# Interface mutations in a minibinder against an AttH domain-containing protein

The target is an AttH domain-containing protein.

Target sequence: MRTASRLQLSRRTLIGGGLALGGIALAPALPAAAADEPDGSTRQQLGTPVYVDTTKDLASHTNTFLESWYINAAFESGGKILGFEWHQGITPMGSSTEFLVMNATVDVWRPYAAAEAMSAKVGASTTEMHVYSSIGALSGDRSEMRFKAVNGNNSVDVVMRPQAAELYNGTTGLLPFLGTDSYEFAFPNMLTKGTITIDGVVHAVNSDAVWFDRQWGIAAGLTPADLQRNAAVVNQAHWTWLGLSFGEGNRSAISFWDVMGQDNRWTFLTYLADNGLQTNVDARIEYQKVWTSNATGQKYPGLVYITAPKLDLELVLTAMMSRPEFVYPVGQGHNGGQSLCRVSGHLGKTRIESHALLEMIGGIVA

Starting binder sequence: MKTEKLTLPFEFGGEEYELEYDLEVRDPSEEQLEQIKKIAQPLLEFIVESQEPDMDIEELQESAKSFLKLFLSMMGLER

Structure prediction before any mutation:
């Protein structure tokens, strides 16, 4: 009899931009009670056990349904508000890539999205962080990362330095979503320098608010039935996600997301304080000034409120782009957007005034 | 949206077959169709290899089409 461990499992296929946070596994949430000792680089942060190693887990995982590496940035350059985003997702069947540059000051949106079969030029290393596609690559380690991508006259070429204060989503790096598990951590305030080119015009990148996000799902269950179940859940799920750094030196951060599918909803916010304390709290989101894409029929907000009362957190996100939607080149399925927003509000007495990308996948629920 | 036809060869029970798959796409380029075939072919082989050797060929083909539809839609490669 054939088994799921045959050679085909070493071939990976592409997942489109609908998996920017990846890791929505269909398996019921399972306590990781059998885990011995987590790797200890930053474990024991303020007494919270961790289930991820922010050094080793930068490399690709074998035997996972899907995984991703994600970078976003919103920053000032030469009096303009610019941004970029990179997402590379990997499944056993292939790789997906999103690459985006934008100038929010003049409403310029330059997306790329493609799915690619695994090859010598498309994949990820299992021994170090090196993730590559036909148009770009991310490499390095937790002390320094290099990212370069080129889409015609639009490109990014930067060096990024993660800071020691990493964010563990769910406070442990293991998060339950809609009855499933995933693993996620971030370096929320990478010191980043280099260039961004938009329509052939080169701009400087010099920012300490660039966000790196690493995500992967539970490794078990790579049978055809498991893959079918996992794909069905992802096809039905849609979400909003925000990574935001703020405060003195941008050392405080939140990771917020609101996931919906199959009549279920999970909303959660992880807060990293500037002293390294992390908490996971309930949060709420309100969508306003909704517009409908002529290309896809999906709905997106122009104005968003996020609140978390236990932190005295209130945020207002105002979209600066008119049409921040990826329309996948061949399919109309799980389209999404990366909305560069002006952010204002507070957490307790700490005032927040900044810019960030709001990720929205599959549109909002009407 | 248009329906594009993909023909995917496979072997089952020592015999050679072709799966005729109806792909729901929007104006694909030749290069995009080639990437879809490169992704779809290993998926087809994976599902075929996981079936009992005496499974009815018409049932196998319908199961394979259902599997391909779901997974390619997840990847944004078709509707």
């Amino acid at each position: 009899m054939r088994t799921a461990s045959r050679l085909q499992l070493s071939r990976r296929t592409l997942i489109g931009g609908g998996l920017a946070l990846g890791g929505i596994a269909l398996a019921p949430a399972l306590p990781a009670a059998a885990a011995d000792e987590p790797d200890g680089s930053t474990r024991q942060q303020l007494g919270t056990p961790v289930y991820v190693d922010t050094t080793k887990d930068l490399a690709s995982h074998t035997n996972t349904f899907l995984e991703s590496w994600y970078i976003n940035a919103a920053f000032e350059s030469g009096g303009k508000i610019l941004g970029f985003e990179w997402h590379q997702g990997i499944t056993p069947m292939g790789s997906s890539t999103e690459f985006l540059v934008m100038n929010a000051t003049v409403d310029v949106w330059r997306p790329y999205a493609a799915a690619e079969a695994m090859s010598a030029k498309v994949g990820a290393s299992t021994t170090e962080m090196h993730v590559y596609s036909s148009i770009g690559a991310l490499s390095g380690d937790r002390s320094e990362m290099r990212f370069k991508a080129v889409n015609g006259n639009n490109s990014v070429d930067v060096v990024m330095r993660p800071q020691a204060a990493e964010l563990y989503n769910g406070t442990t790096g293991l998060l339950p979503f809609l009855g499933t598990d995933s693993y996620e951590f971030a370096f929320p305030n990478m010191l980043t320098k280099g260039t961004i080119t938009i329509d052939g015009v080169v701009h400087a990148v010099n920012s300490d608010a660039v966000w790196f996000d690493r995500q992967w799902g539970i490794a078990a269950g790579l049978t055809p039935a498991d893959l079918q179940r996992n794909a069905a859940v992802v096809n039905q799920a849609h979400w909003t996600w925000l990574g935001l750094s703020f405060g003195e030196g941008n050392r405080s951060a939140i990771s917020f997301w609101d996931v919906m599918g199959q009549d279920n909803r999970w909303t959660f916010l992880t807060y990293l304080a500037d002293n390294g304390l992390q908490t996971n709290v309930d949060a709420r989101i309100e969508y306003q000034k909704v517009w409908t894409s002529n290309a896809t029929g999906q709905k997106y907000p122009g104005l968003v409120y996020i609140t978390a009362p236990k932190l005295d957190l209130e945020l207002v996100l105002t979209a600066m782009m008119s049409r921040p939607e990826f329309v996948y080149p061949v399919g109309q399925g799980h389209n999404g957007g990366q909305s560069l927003c002006r952010v204002s509000g507070h957490l307790g007495k700490t005032r927040i005034e900044s810019h960030a990308l709001l990720e929205m996948i599959g549109g909002i629920v009407a | 949206m248009k329906t594009e036809k993909l023909t995917l060869p496979f072997e089952f029970g020592g015999e050679e077959y072709e799966l005729e798959y109806d792909l729901e796409v929007r104006d694909p380029s030749e290069e995009q169709l080639e990437q879809i075939k490169k992704i779809a072919q290993p998926l087809l082989e994976f599902i075929v290899e996981s079936q009992e050797p005496d499974m009815d060929i018409e049932e196998l083909q319908e199961s394979a089409k259902s599997f391909l539809k779901l997974f390619l839609s997840m990847m944004g490669l078709e509707r």

All structures and rankings here come from computed predictions of the interface, not from measurements.

## The binder's helices and adjoining loops

The binder variant p.Arg26Met + p.Glu52Leu + p.Met75Arg ranks far lower than the starting design, which remains the parent sequence, the best design so far. In the parent, binder Arg26 hydrogen-bonds to the backbone of target Tyr328 and Val330, and binder Met75 rests against target Leu14. A charge in that nonpolar contact may be unfavorable, but the variant cannot be placed reliably, so its own contacts are unknown.

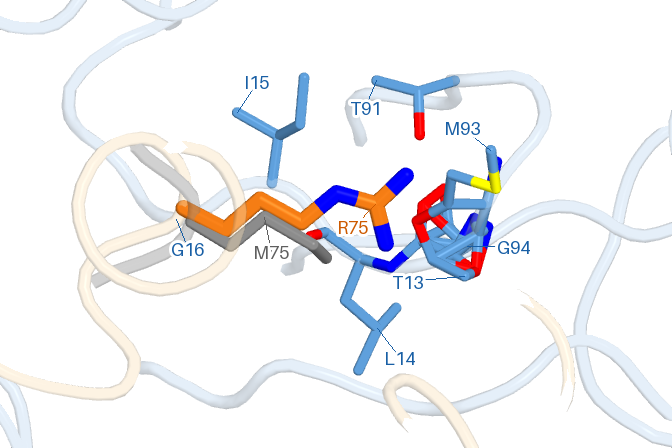
Binder p.Met75Arg is overlaid on the parent pose near target Leu14, Ile15 and Met93, with the old side chain gray, the new one orange and target residues blue. Each close-up shows one of several predicted models, with close polar atoms joined by dashes; a bond that most other predictions lack is treated as absent in the text.

With p.Leu43Arg + p.Gln51Asn, the design ranks lower and its binding mode becomes uncertain. Binder Leu43 originally lies against target Met93, whereas binder Gln51 has no consistent partner. Placing arginine beside methionine is therefore the likelier cause.

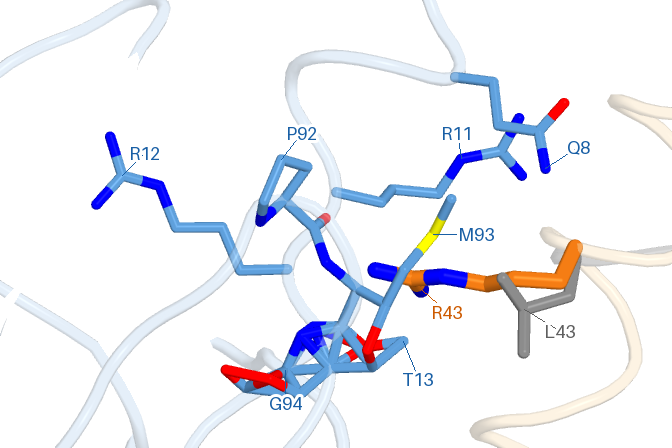
Binder p.Leu43Arg is overlaid on the parent pose near target Arg11, Arg12 and Met93.

The combination p.Glu49Arg + p.Glu52Gln + p.Pro53Val ranks much lower. Of these binder residues, only Glu49 has a steady contact in the parent, a salt bridge to target Arg6. Charge reversal could turn that attraction into repulsion, and removing proline could loosen the loop, but there is no dependable model of the variant complex.

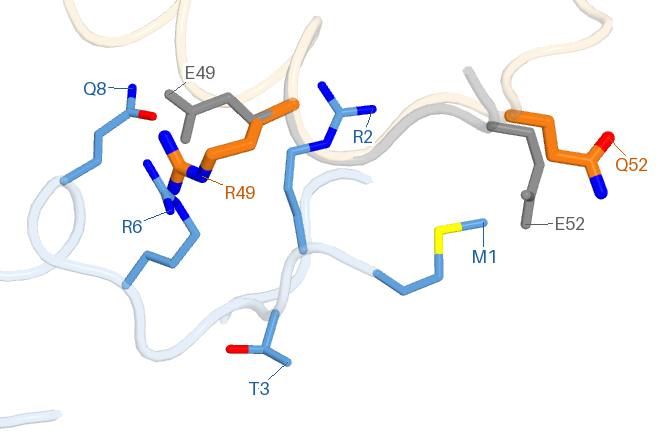
Binder p.Glu49Arg + p.Glu52Gln is overlaid on the parent pose near target Arg2, Arg6 and Gln8.

The variant p.Arg26Ala + p.Glu49Tyr + p.Leu70Ser ranks lower, with no well-defined placement. Tyrosine cannot keep the salt bridge to target Arg6, and the other mutations shorten binder residues that touch target Gln332 and Gln228. Any of these changes could contribute.

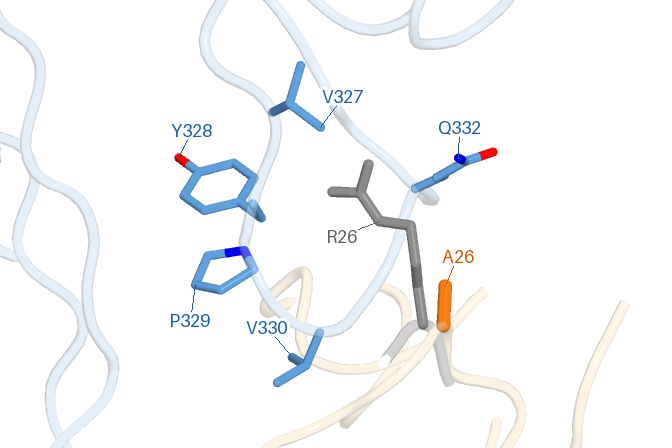
The site of binder p.Arg26Ala is shown with target Tyr328, Val330 and Gln332.

For p.Ser50Lys + p.Phe71Lys, the rank is far lower. In the parent, binder Ser50 meets target Pro224, and binder Phe71 sits against target Phe65 and Met93. Lysine is probably a poor substitute for an aromatic ring on this hydrophobic surface, although the variant's position on the target is unresolved.

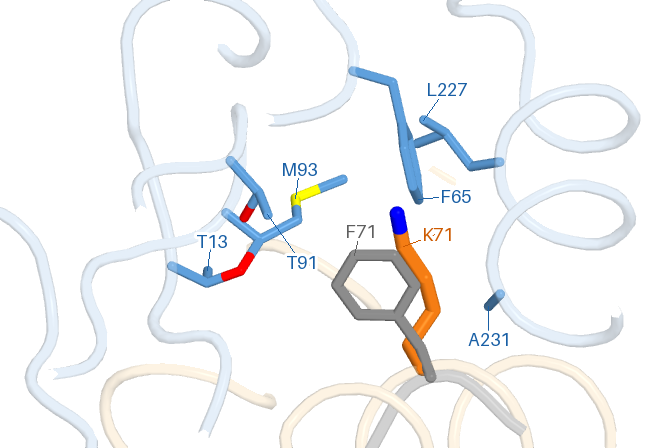
Binder p.Phe71Lys is overlaid on the parent pose near target Phe65, Thr91 and Met93.

The pair p.Ser50Asp + p.Ser63Lys ranks higher and becomes the parent sequence. Binder Asp50, in the first helix, touches target Pro224 as serine did, while position 63, in the second helix, still has no steady partner. The binder shifts, exchanging a backbone hydrogen bond between its Arg26 and target Val330 for one between its Glu24 and target Gly331. Contacts at the mutated sites do not explain the gain.

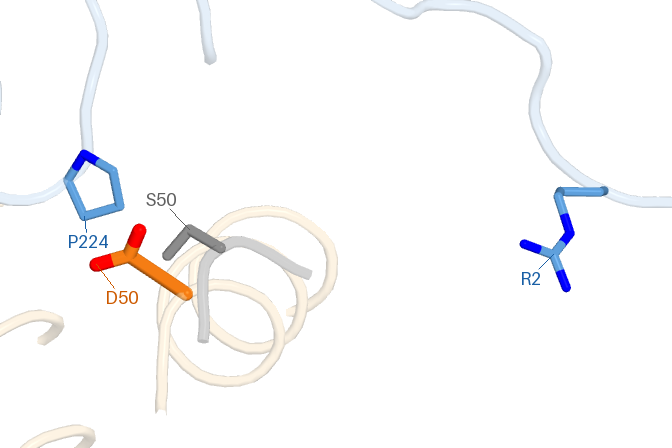
Binder p.Ser50Asp is shown with target Arg2 and Pro224.

## Around the target's Ala117 and Val330 loops

The variant p.Pro28Leu + p.Met75Ile ranks about level with the parent sequence and is not retained. Binder Leu28 makes fuller contact with target Pro329 than proline does. Binder Ile75 gives up methionine's packing against target Gly94 and Ser95 and only grazes nearby residues, and binder Phe71 loses contact with target Phe65. The gain and losses may offset each other.

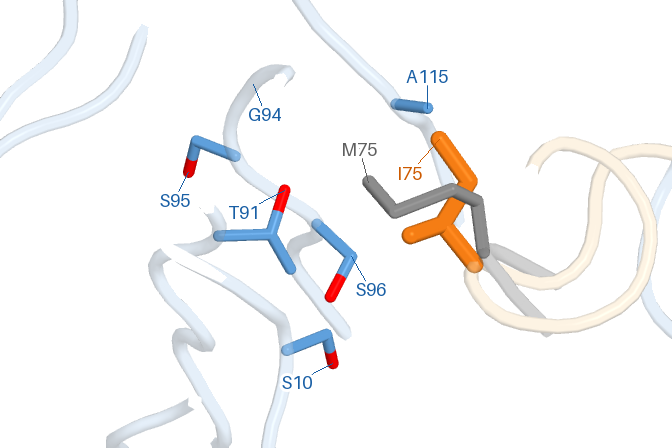
Binder p.Met75Ile is shown with target Thr91, Gly94, Ser95, Ser96 and Ala115.

Introducing p.Pro28Ala + p.Gln35Met lowers the rank. Binder Met35 still lies against target Glu116, but cannot reproduce glutamine's hydrogen bond to the backbone of target Ala117. Binder Ala28 loses proline's marginal contacts, and the binder moves, separating its Ile36 from target Val330. The missing hydrogen bond is a plausible cause, since it may help position the first helix.

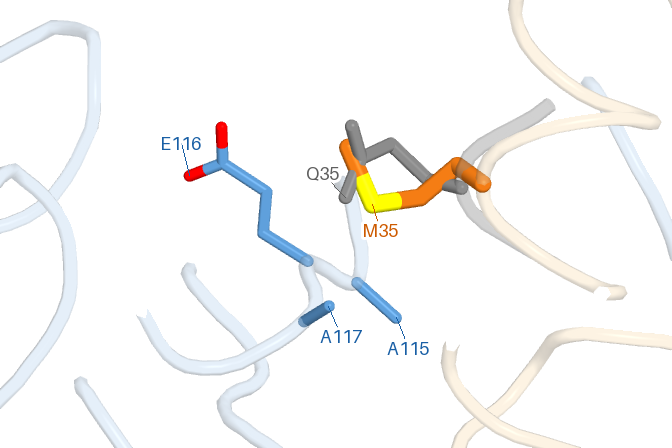
Binder p.Gln35Met is shown with target Ala115, Glu116 and Ala117.

The combination p.Val25Thr + p.Leu43Ser + p.Leu72Phe ranks higher, and all three mutations are carried forward. Binder Thr25 gives up valine's packing against target Val330, Ser43 keeps only a light contact with target Met93, and Phe72 just reaches target Gly331. Elsewhere in the binder's second strand, Leu23 gains contact with target Val330 and Glu24 with target Gln332. The benefit may be indirect, as the new side chains touch little themselves.

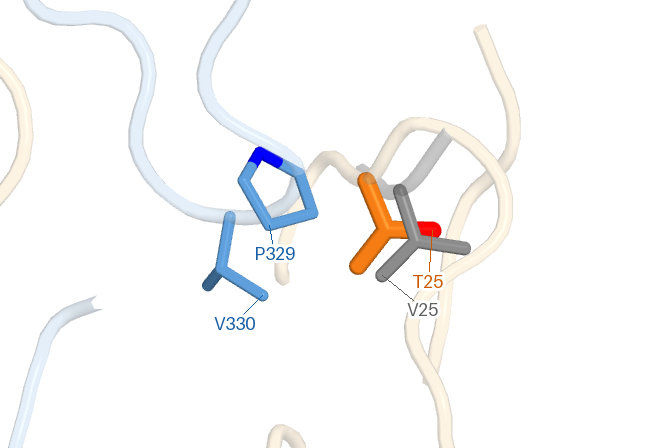
Binder p.Val25Thr is shown with target Pro329 and Val330.

Against this parent sequence, p.Glu24Val + p.Asp50Leu ranks lower. Binder residue 24 trades contact with target Gln332 for packing and a backbone hydrogen bond with target Gly331, while binder Leu50 stays on target Pro224. The pose shifts, however, and binder Phe46 and Phe67 both leave that proline. Their lost packing may outweigh the new contacts.

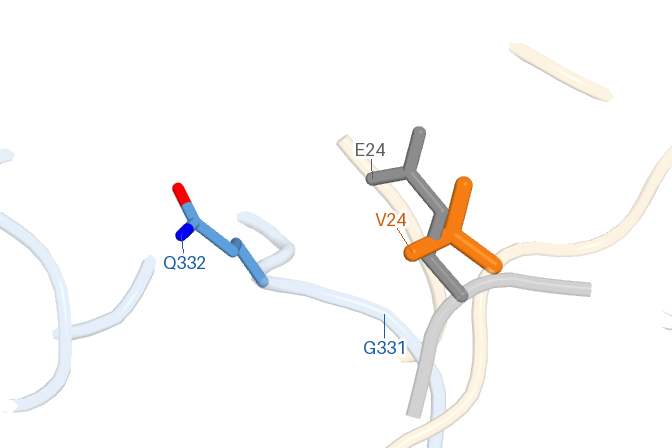
Binder p.Glu24Val is shown with target Gly331 and Gln332.

## The binder's second helix, termini and second strand

With p.Met75Ile + p.Gly76Phe, the design ranks higher and replaces the parent sequence. Binder Gly76, just past the second helix, scarcely reaches the target, whereas Phe76 nestles among target Ser96, Ala113 to Ala115 and Tyr328 to Val330. Binder Ile75 exchanges methionine's packing for a backbone hydrogen bond to target Ser96, and binder Gln32 and Arg79 gain hydrogen bonds. The ring filling a largely nonpolar space probably matters most, since p.Met75Ile brought no net gain in its earlier pairing, but neither mutation is tested alone.

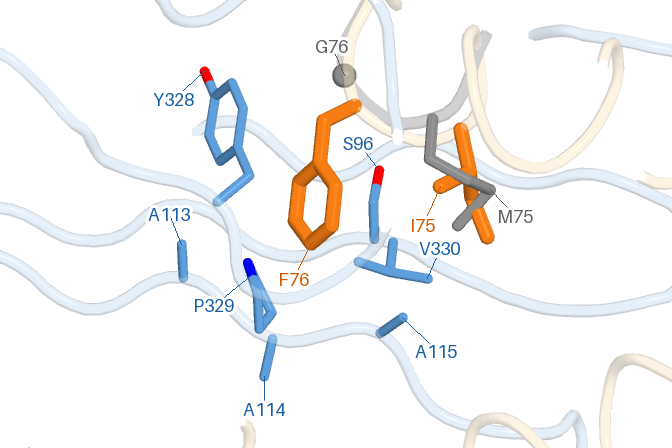
Binder p.Met75Ile + p.Gly76Phe is shown with target Ser96, Ala113 to Ala115 and Tyr328 to Val330.

The variant p.Met1Val + p.Glu24Asn ranks lower. Binder Asn24 hydrogen-bonds to target Gln332, where the parent's glutamate only brushes target Val330, and binder residue 1 has no stable contact in either form. The accompanying shift separates binder Pro42 from target Met93 and binder Phe46 from target Phe65. A local hydrogen bond again appears insufficient to offset packing lost elsewhere.

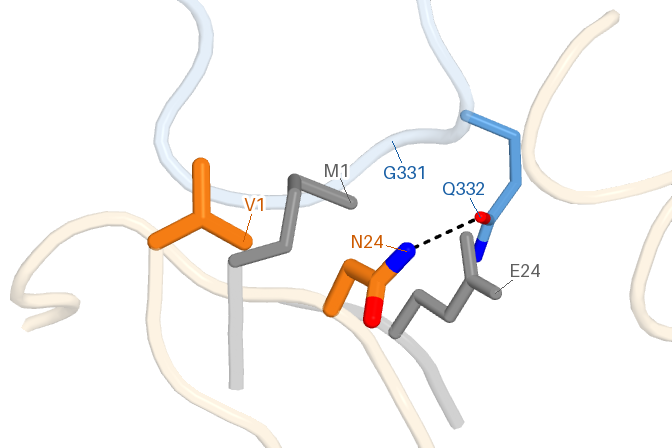
Binder p.Met1Val + p.Glu24Asn is shown with target Gly331 and Gln332.

The pair p.Lys63Arg + p.Phe71Tyr falls far below the parent sequence. Binder Tyr71 keeps the ring's contacts with target Phe65, Thr91 and Met93 and adds a hydrogen bond to Thr91. Binder residue 63 loses its backbone hydrogen bond to target Gln228, and binder Gln32 detaches from target Ala114 and Ala115. Burying a hydroxyl may cost more than its bond returns, but the contacts do not clearly account for so large a drop.

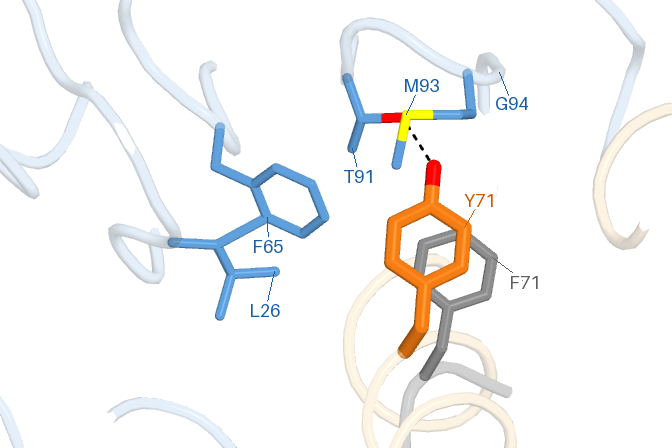
Binder p.Phe71Tyr is shown with target Phe65, Thr91 and Met93.

The variant p.Asp50Arg + p.Phe71Tyr also ranks far lower, and no reliable binding mode emerges. Two large drops sharing Tyr71 suggest that the surface around target Phe65 prefers phenylalanine. Replacing binder Asp50 with a long, positive side chain beside target Pro224 may contribute as well.

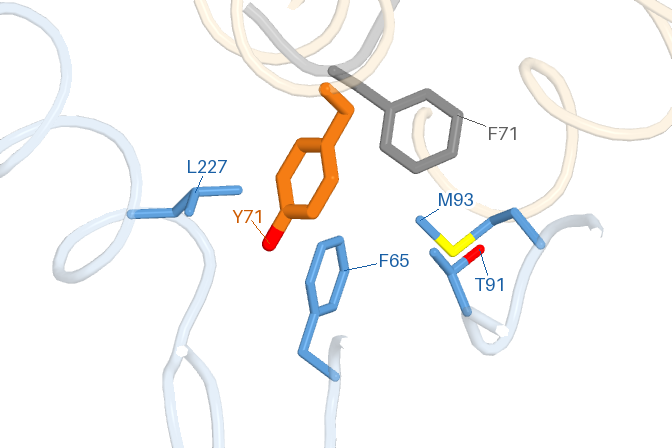
Binder p.Phe71Tyr is overlaid on the parent pose near target Phe65, Thr91, Met93 and Leu227.

For p.Ser73Asn + p.Glu78Phe, the rank is higher, and both mutations enter the parent sequence. Where binder Ser73 makes only glancing contacts, the longer Asn73 hydrogen-bonds to target Asn235 and the backbone of target Gln332, and its own backbone bonds to target His334. Binder residue 78 gives up glutamate's hydrogen bonds with target Glu67 and Ser68 and lays its new ring against target His87, Gln88, Gly89 and Ser96, keeping its backbone bond to His87. The polar network, the ring packing or both could explain the gain.

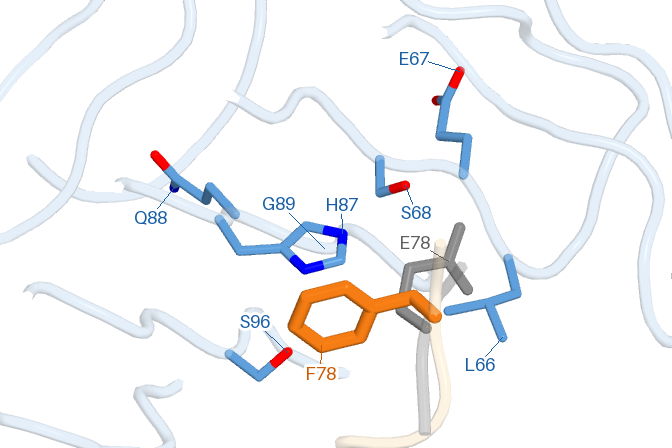
Binder p.Glu78Phe is shown with target Leu66 to Ser68, His87 to Gly89 and Ser96.

Introducing p.Phe67Gln + p.Phe76Ile lowers the rank sharply. Binder Gln67 hydrogen-bonds to the backbone of target Pro224 but loses phenylalanine's contacts with target Leu227 and Gln228. Binder Ile76 retains only target Tyr328 from the ring's broad set of partners, and binder Gln32 again detaches. Hydrophobicity alone seems insufficient at position 76, although the effects of removing the two rings cannot be separated.

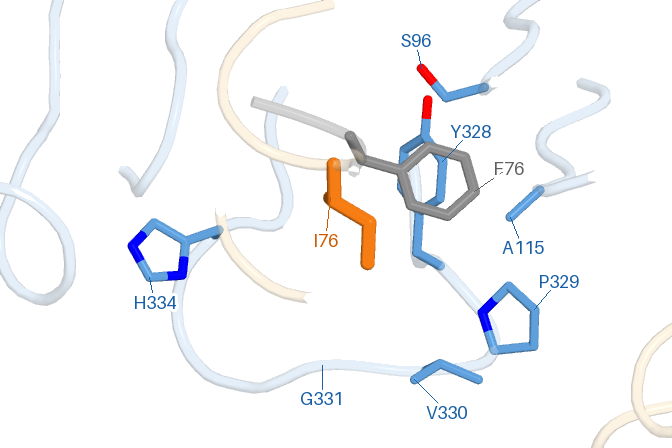
Binder p.Phe76Ile is shown with target Ser96, Ala115 and Tyr328 to Gly331.

## The complete interface

The best design carries p.Val25Thr + p.Leu43Ser + p.Ser50Asp + p.Ser63Lys + p.Leu72Phe + p.Ser73Asn + p.Met75Ile + p.Gly76Phe + p.Glu78Phe. It ranks far higher than the starting design, and its interface is predicted with confidence.

Final binder sequence: MKTEKLTLPFEFGGEEYELEYDLETRDPSEEQLEQIKKIAQPSLEFIVEDQEPDMDIEELQEKAKSFLKLFFNMIFLFR

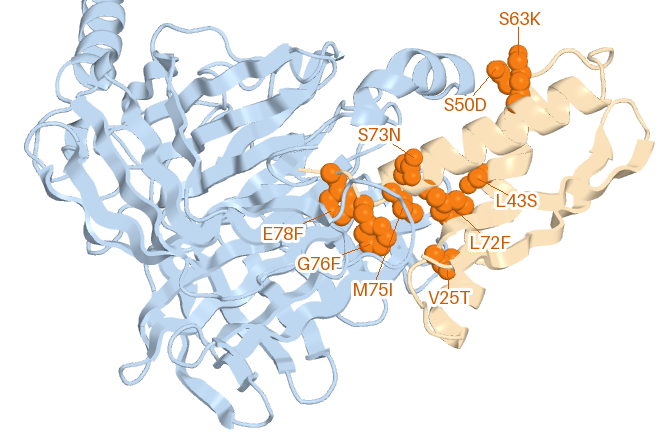
The final complex is shown with the target pale blue, the binder pale orange and side chains that differ from the start as orange spheres.

The predictions favor a binder that presents aromatic rings to several target surfaces. Binder Phe46 and Phe71 cover target Phe65 and Met93, and binder Phe67 rests on the target helix bearing Pro224 and Leu227. In the binder's tail, Phe76 bridges the target's Ala113 to Ala115 strand and Tyr328 to Val330 loop, while Phe78 lies along target His87 to Gly89. Binder Ile39, Leu70, Met74 and Leu77 add nonpolar packing.

Around these rings, the favored models use side-chain amides: binder Gln32 and Gln35 bond to the target backbone at Ala115 and Ala117, and binder Asn73 bonds to target Asn235. Aspartate is the best-ranked choice at binder position 50, though never tested alone. Binder Arg79, which is never mutated, forms modelled salt bridges with target Glu184, Asp213 and Glu359.

The predictions disfavor variants with positive charges at binder positions 43, 50, 71 or 75, tyrosine at 71, or smaller replacements for the rings at 67 and 76, though each preference is inferred from combined mutations. They generally favor preserving broad aromatic packing over gaining a single hydrogen bond at its expense.